Designing a nanobody against a Pseudomonas TetR family regulator

The surface this nanobody covered was a stretch of helices on the C-terminal domain of a Pseudomonas TetR family transcriptional regulator. Aromatic and aliphatic side chains made up much of it, alongside a few acidic residues and a short piece of loop. All the structures and binding outcomes here came from computation, and none was measured.

Target sequence: MRHDDVRNTLVDILAEWALPFAQLVREGVASGEFRAGLDPDATARFLINALQGSVLRGKVDRTTEPFDDFLALAATLLRADA

Starting nanobody: QVQLVESGGGLVQVGGSLRLSCVVSGSSFLLSLIGWYRQAPGKRREMVADIFLLGLISYAGSVKGRFTISRDNAKKTSYLQMNNVKPEDTGVYYCRLKNADDYWGQGTQVTVSS

Structure prediction before any mutation:
Amino acid sequence: MRHDDVRNTLVDILAEWALPFAQLVREGVASGEFRAGLDPDATARFLINALQGSVLRGKVDRTTEPFDDFLALAATLLRADA
Amino acid sequence: QVQLVESGGGLVQVGGSLRLSCVVSGSSFLLSLIGWYRQAPGKRREMVADIFLLGLISYAGSVKGRFTISRDNAKKTSYLQMNNVKPEDTGVYYCRLKNADDYWGQGTQVTVSS
Repeated sequence: MRHDDVRNTLVDILAEWALPFAQLVREGVASGEFRAGLDPDATARFLINALQGSVLRGKVDRTTEPFDDFLALAATLLRADA
Repeated sequence: QVQLVESGGGLVQVGGSLRLSCVVSGSSFLLSLIGWYRQAPGKRREMVADIFLLGLISYAGSVKGRFTISRDNAKKTSYLQMNNVKPEDTGVYYCRLKNADDYWGQGTQVTVSS
């Protein structure tokens, strides 16, 4: 895989997910699935970075473990109080 | 209590179409990986499609171009639109929800007849 191909893939993901991911955070707060008081834009930026790192690492290591970790930790971070 | 309830299975003619639904209750839906899997008699359960967020979708090669996975966050429901079905699509179709935990529905039977 060429360096430019990898970089272009990452740039495309960042450009495509910023608004939808922030909207997903807003929806979760409005529905009560996510805790109140989250900053949708900052939360989306953090989660996108963590997701991309997890996907990249999983591809390098040929395992789903980084993505599984992302799902579990993101759920803990966002979950509304019981 | 997390529950995944699949519906929409049944008998369908080769070349026909069928739409499966999976309604999720009791768990976070928005930040979860939703998957559809199938199992034919005597075979392993295999991935058909999964969807994480709008735009992050994967398909098994055998169904790409024929099946479409989607989700409705307001209804906490995933859909699998099955078009141009083939005999090899016969099996029990399971919904999967993955977040911190991993949940499966009880399945819905799809039978493709000639």

Numbering runs sequentially along each chain, with no antibody scheme. Every mutation was in the nanobody, and each round was compared with the parent sequence, meaning the best design up to that point.

Round 1. After L to R at position 30, L to M at position 53 and A to P at position 100, predicted affinity was level with the parent sequence. In CDR1, R30 gave up leucine's contact with target F34 but formed salt bridges to E27 and E33 and a hydrogen bond to S31. In CDR2, M53 still lay against target F21 and L24, while P100 in CDR3 added target L71 to its contact with A72. Gains and losses may have cancelled, and the mutations were not kept.

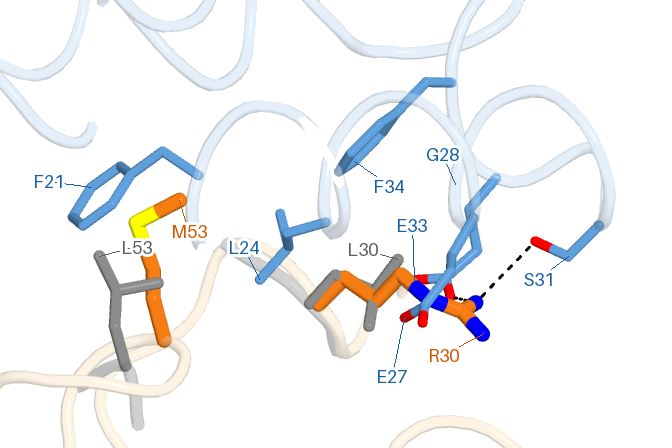
L to R at position 30 and L to M at position 53 near target F21, L24, E27 and E33, with old side chains gray, new ones orange and target residues blue. The close-ups each come from a single predicted structure, whose polar contacts are dashed; the discussion ignores those that don't recur across predictions.

Round 2. The N to T variant at position 99 had a computed affinity on par with the parent sequence, which stayed in place. This CDR3 asparagine had only grazed target L71 and A72, and threonine grazed just L71, so there was probably little to lose.

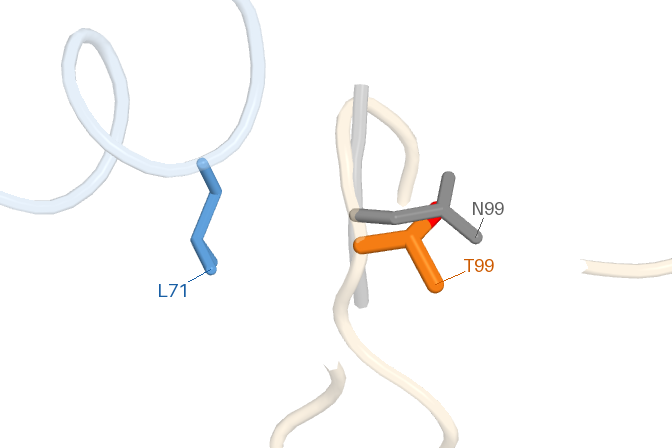
N to T at position 99 beside target L71.

Round 3. With L to P at position 53, the binder was predicted to grip the target far less well. Leucine had rested against target F21 and L24, but the variant could not be placed reliably. Proline restricts the backbone and lacks an amide hydrogen, so it may have distorted CDR2.

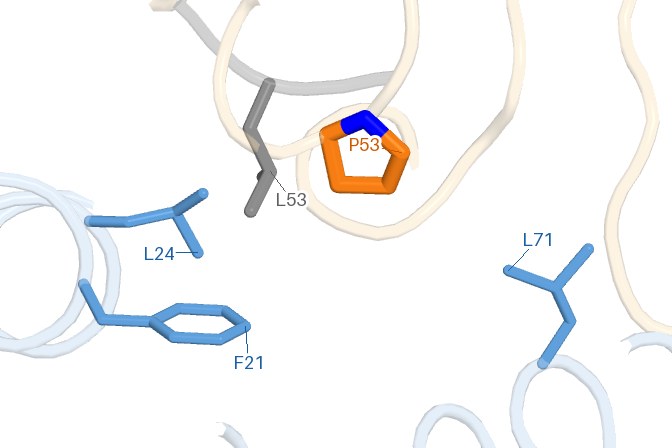
L to P at position 53 with target F21, L24 and L71.

Round 4. After F to H at position 52, the binder showed a loss in predicted affinity. The CDR2 phenylalanine had nestled among target L51, F67, F70 and L71, and the variant's placement was uncertain. Histidine keeps a ring, but its polar nitrogens would probably lack partners in such an oily spot.

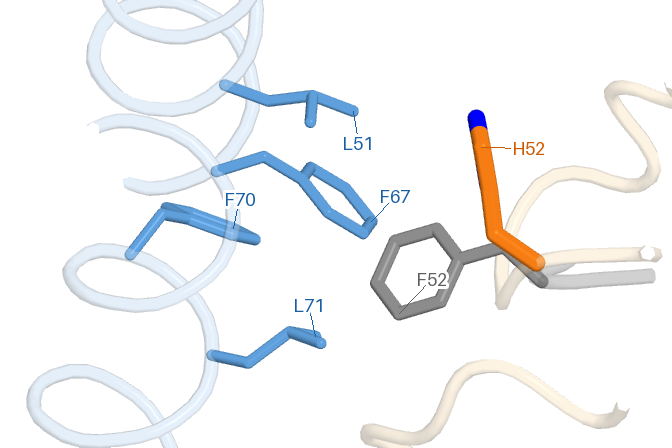
F to H at position 52 among target L51, F67, F70 and L71.

Round 5. For F to K at position 29, L to F at position 53 and N to V at position 99 together, modelled affinity declined steeply. No dependable complex emerged. Lysine put a charge on a CDR1 residue whose backbone had hydrogen-bonded to target E33, and phenylalanine may have crowded target F21 and L24, but the three effects could not be separated.

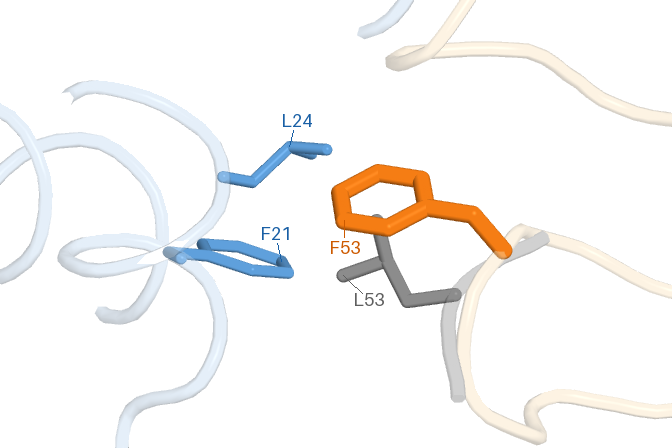
L to F at position 53 next to target F21 and L24.

Round 6. With L to P at position 31, the predicted grip weakened. This CDR1 leucine had reached target F21, F34 and A74, whereas the variant had no well-defined position. Proline could have both shortened that hydrophobic reach and bent the loop.

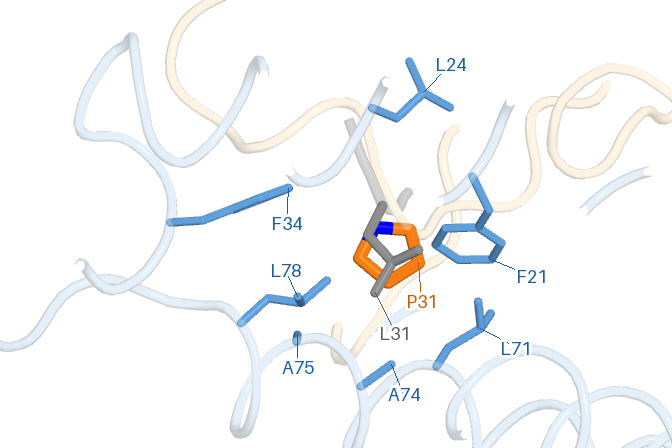
L to P at position 31 with target F21, F34 and A74.

Round 7. After L to R at position 31, the binder suffered a large loss in predicted affinity, again without a trustworthy structure. Burying a charge among leucine's nonpolar partners, target F21, F34 and A74, would likely be costly.

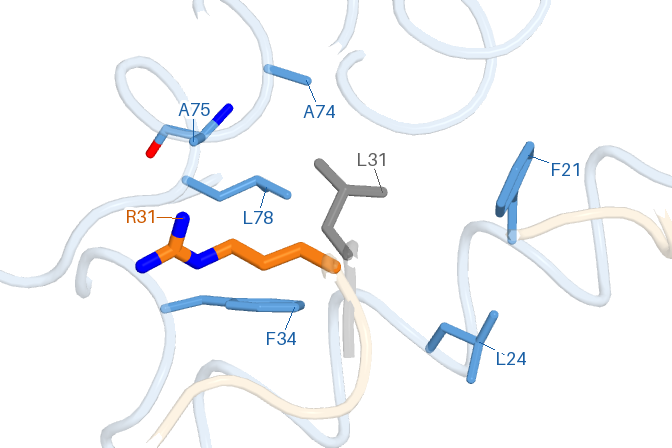
L to R at position 31 with target F21, F34 and A74.

Round 8. In silico, the variant with F to R at position 52, L to F at position 53 and K to T at position 98 fell far below the parent sequence. Its binding geometry was unresolved. Arginine seemed a poor match for the hydrophobic cluster around target F67, though extra bulk at 53 or the loss of CDR3 lysine's contacts with target D68 and L71 could also have mattered.

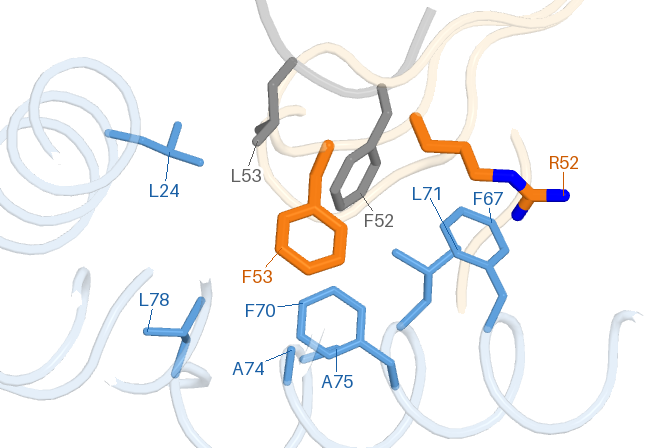
F to R at position 52 and L to F at position 53 near target L24, F67, F70 and L71.

Round 9. With F to N at position 29, the binder was expected to hold the target much more weakly, and it could not be positioned with confidence. Phenylalanine's only contact had been a backbone hydrogen bond to target E33, which asparagine could also make, so the contacts did not explain the drop.

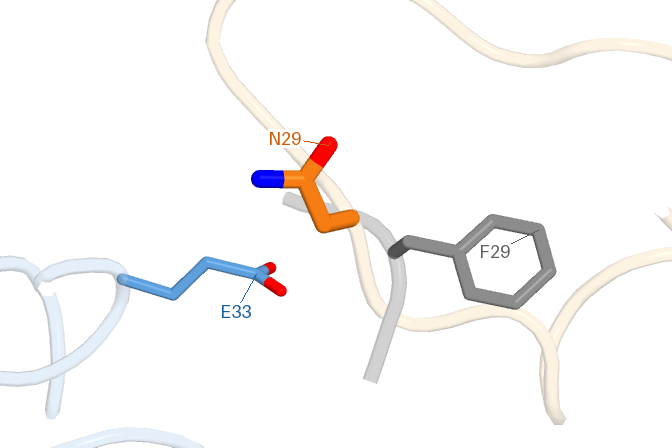
F to N at position 29 near target E33, with the variant laid onto the earlier design's pose.

Round 10. After L to F at position 30, F to L at position 52 and L to P at position 56, predicted affinity dropped sharply. The original residues had met the target around E33, F67 and W17 respectively. With all three sites altered and no reliable model of the complex, no single mutation could be blamed.

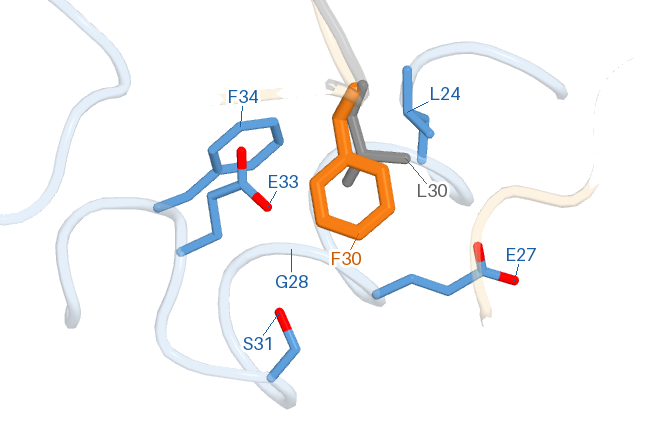
L to F at position 30 with target L24, E27, E33 and F34.

Round 11. The F to L variant at position 29 roughly matched the parent sequence in computed affinity and was not adopted. L29 made no lasting target contact, and both it and binder L30 lost their backbone hydrogen bonds to target E33. Since leucine was tolerated where asparagine was not, a hydrophobic side chain here may have helped to shape CDR1.

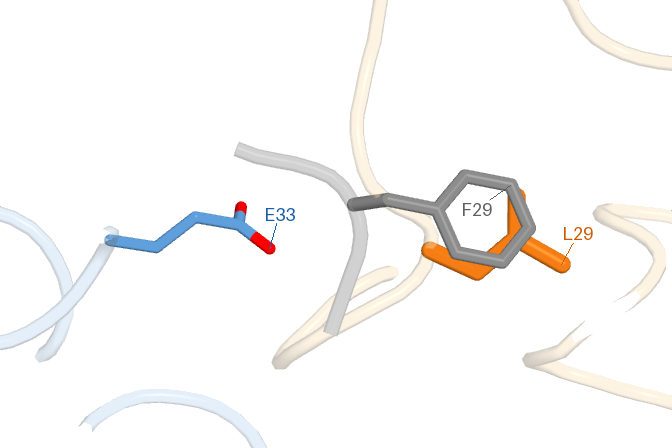
F to L at position 29 near target E33.

Round 12. With L to V at position 53, the predicted grip tightened, and this variant became the parent sequence. Valine kept the contacts with target F21 and L24. Its neighbour, binder L54, newly engaged target W17 and F21, while binder L30 lost touch with L24. The shorter side chain may have let CDR2 settle more snugly against the helix.

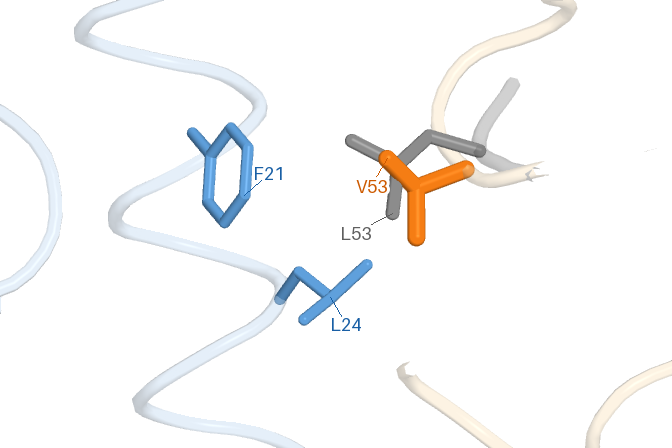
L to V at position 53 against target F21 and L24.

Round 13. After K to L at position 98, N to D at position 99 and D to V at position 102, the binder showed a large loss in modelled affinity. No credible arrangement was found. Positions 99 and 102 had made little or no contact, while K98 had met target D68 and L71. Removing a positive charge and adding a negative one near D68 may have hurt, though neither was tested alone.

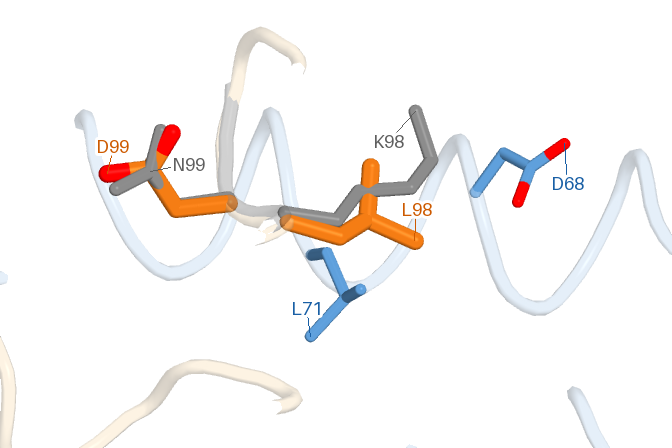
K to L at position 98 and N to D at position 99 near target D68 and L71.

Round 14. For L to A at position 30, computed affinity declined relative to the parent sequence. Leucine had lain against target E27, E33 and F34, with a backbone hydrogen bond to E33. Alanine only brushed E33 and F34, suggesting that this position needed a longer side chain.

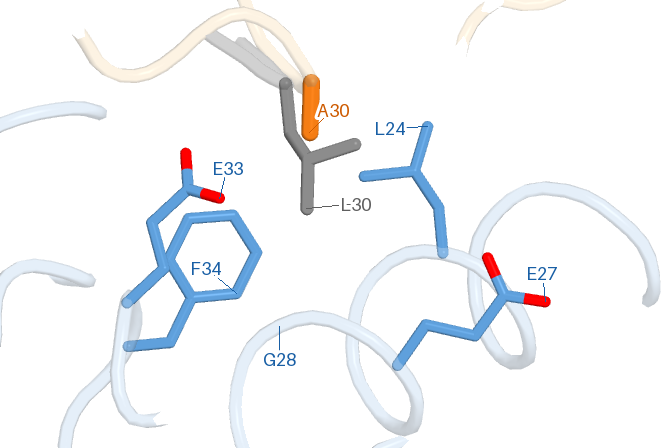
L to A at position 30 with target E27, E33 and F34.

Round 15. With L to I at position 30, L to Y at position 33 and F to I at position 52, the predicted grip was far weaker. The binder shifted on the target. I30 traded target E27 for L24, Y33 kept leucine's contact with target F67, and I52 retained L51 and F67 but lost F70 and L71. Binder S28 also lost its hydrogen bond to target E33, and a new salt bridge from binder K98 to D68 did not compensate. Poorer filling at 52 was one plausible cause.

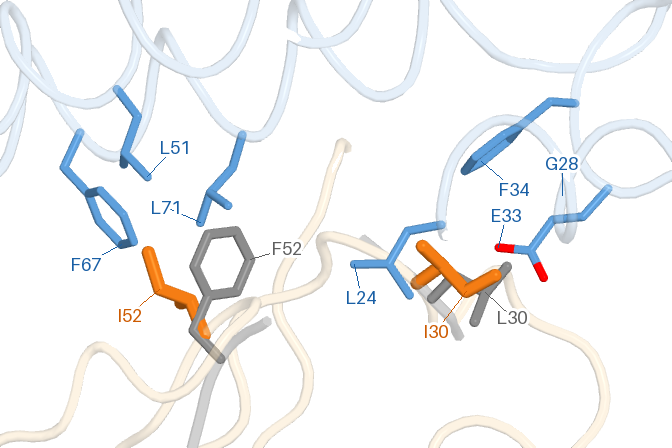
L to I at position 30 and F to I at position 52 with target E33, F34, L51, F67 and L71.

Round 16. After L to M at position 54, the binder gained predicted affinity, and the mutation was carried forward. Both side chains met target W17, P20 and F21, so the contacts alone did not account for the gain. Flexible methionine, whose sulfur interacts well with aromatic rings, may simply have fitted better.

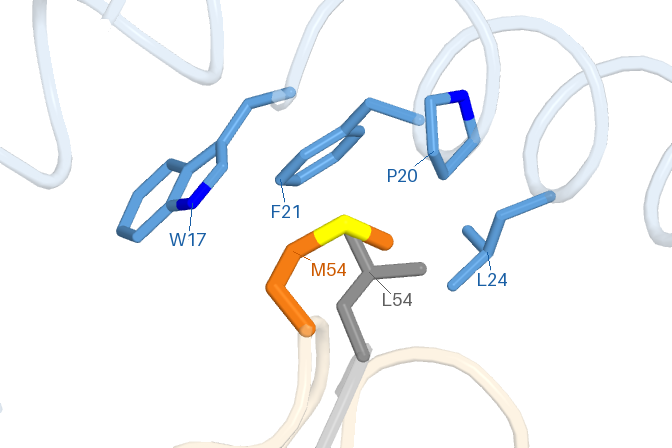
L to M at position 54 against target W17, P20 and F21.

Round 17. In silico, the L to S variant at position 56 bound far more weakly than the parent sequence. This CDR2 leucine had leaned on target W17, which serine hardly reached, so a small polar group probably left the indole ring poorly covered. Binder K98 also lost contact with target D68, but that had happened in rounds 1 and 2 without evident cost.

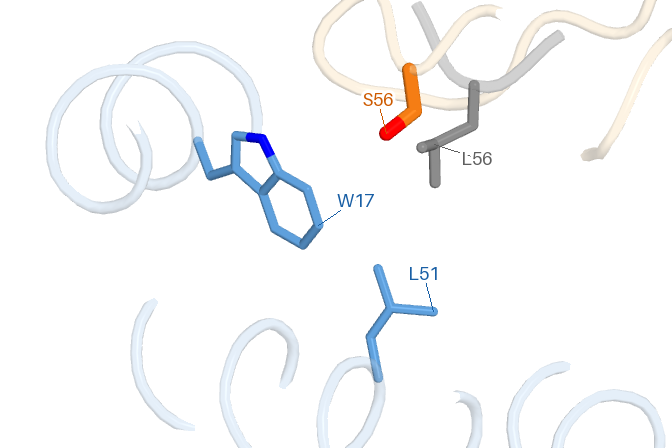
L to S at position 56 with target W17 and L51.

Round 18. With S to P at position 28, L to R at position 30 and D to V at position 102, the predicted grip improved, and all three were kept. P28 in CDR1 lost serine's hydrogen bond to target E33, and position 102 stayed off the interface. R30 gave up target F34 but again formed salt bridges to E27 and E33 and a hydrogen bond to S31. Those bonds were a tempting explanation, but arginine was never tested alone, and round 1 had included it without a net gain.

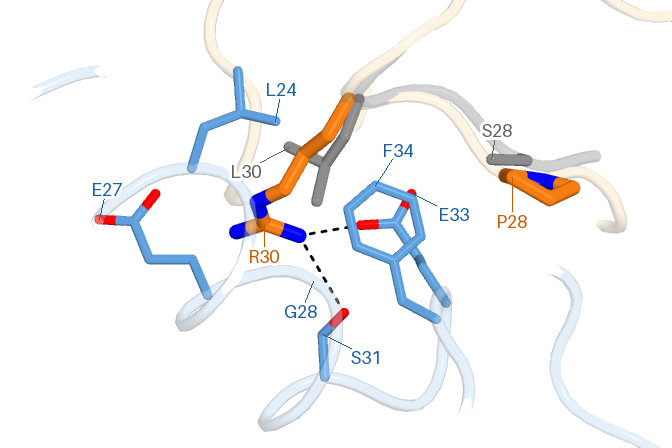
L to R at position 30 and S to P at position 28 with target E27, S31, E33 and F34.

The best design overall came from round 18 and carried the mutations P28, R30, V53, M54 and V102. It was predicted to bind far better than the starting nanobody, with a confidently modelled interface.

Final nanobody: QVQLVESGGGLVQVGGSLRLSCVVSGSPFRLSLIGWYRQAPGKRREMVADIFVMGLISYAGSVKGRFTISRDNAKKTSYLQMNNVKPEDTGVYYCRLKNADVYWGQGTQVTVSS

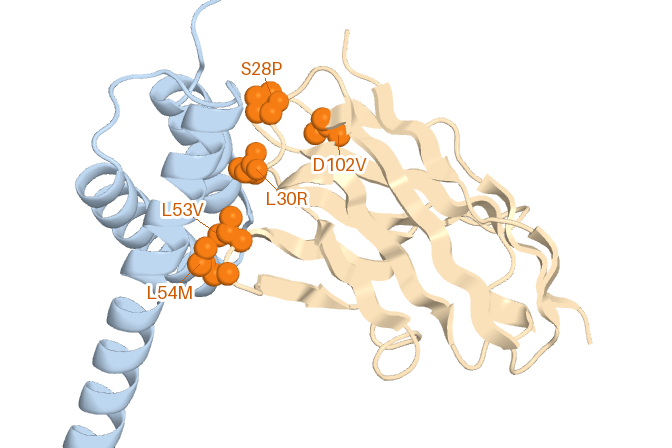
The whole final complex, with the target pale blue, the binder pale orange and side chains that differ from the start as orange spheres.

For this target, the predictions favored a hydrophobic centre with positive charges at its acidic edges. Binder F52 filled the cluster of target L51, F67, F70 and L71, while binder L31 ended up against target F21 and L78. A compact valine at 53, methionine at 54 and leucine at 56 covered the helix running from target W17 to L24. At the edges, position 30 suited a long side chain, with arginine pairing with target E27 and E33, and binder K98 paired with target D68. Position 29 did best when hydrophobic, despite touching the target only through its backbone. The predictions argued against proline at 31 or 53, polar or charged residues at 29, 31, 52 or 56, and trimming position 30 to alanine.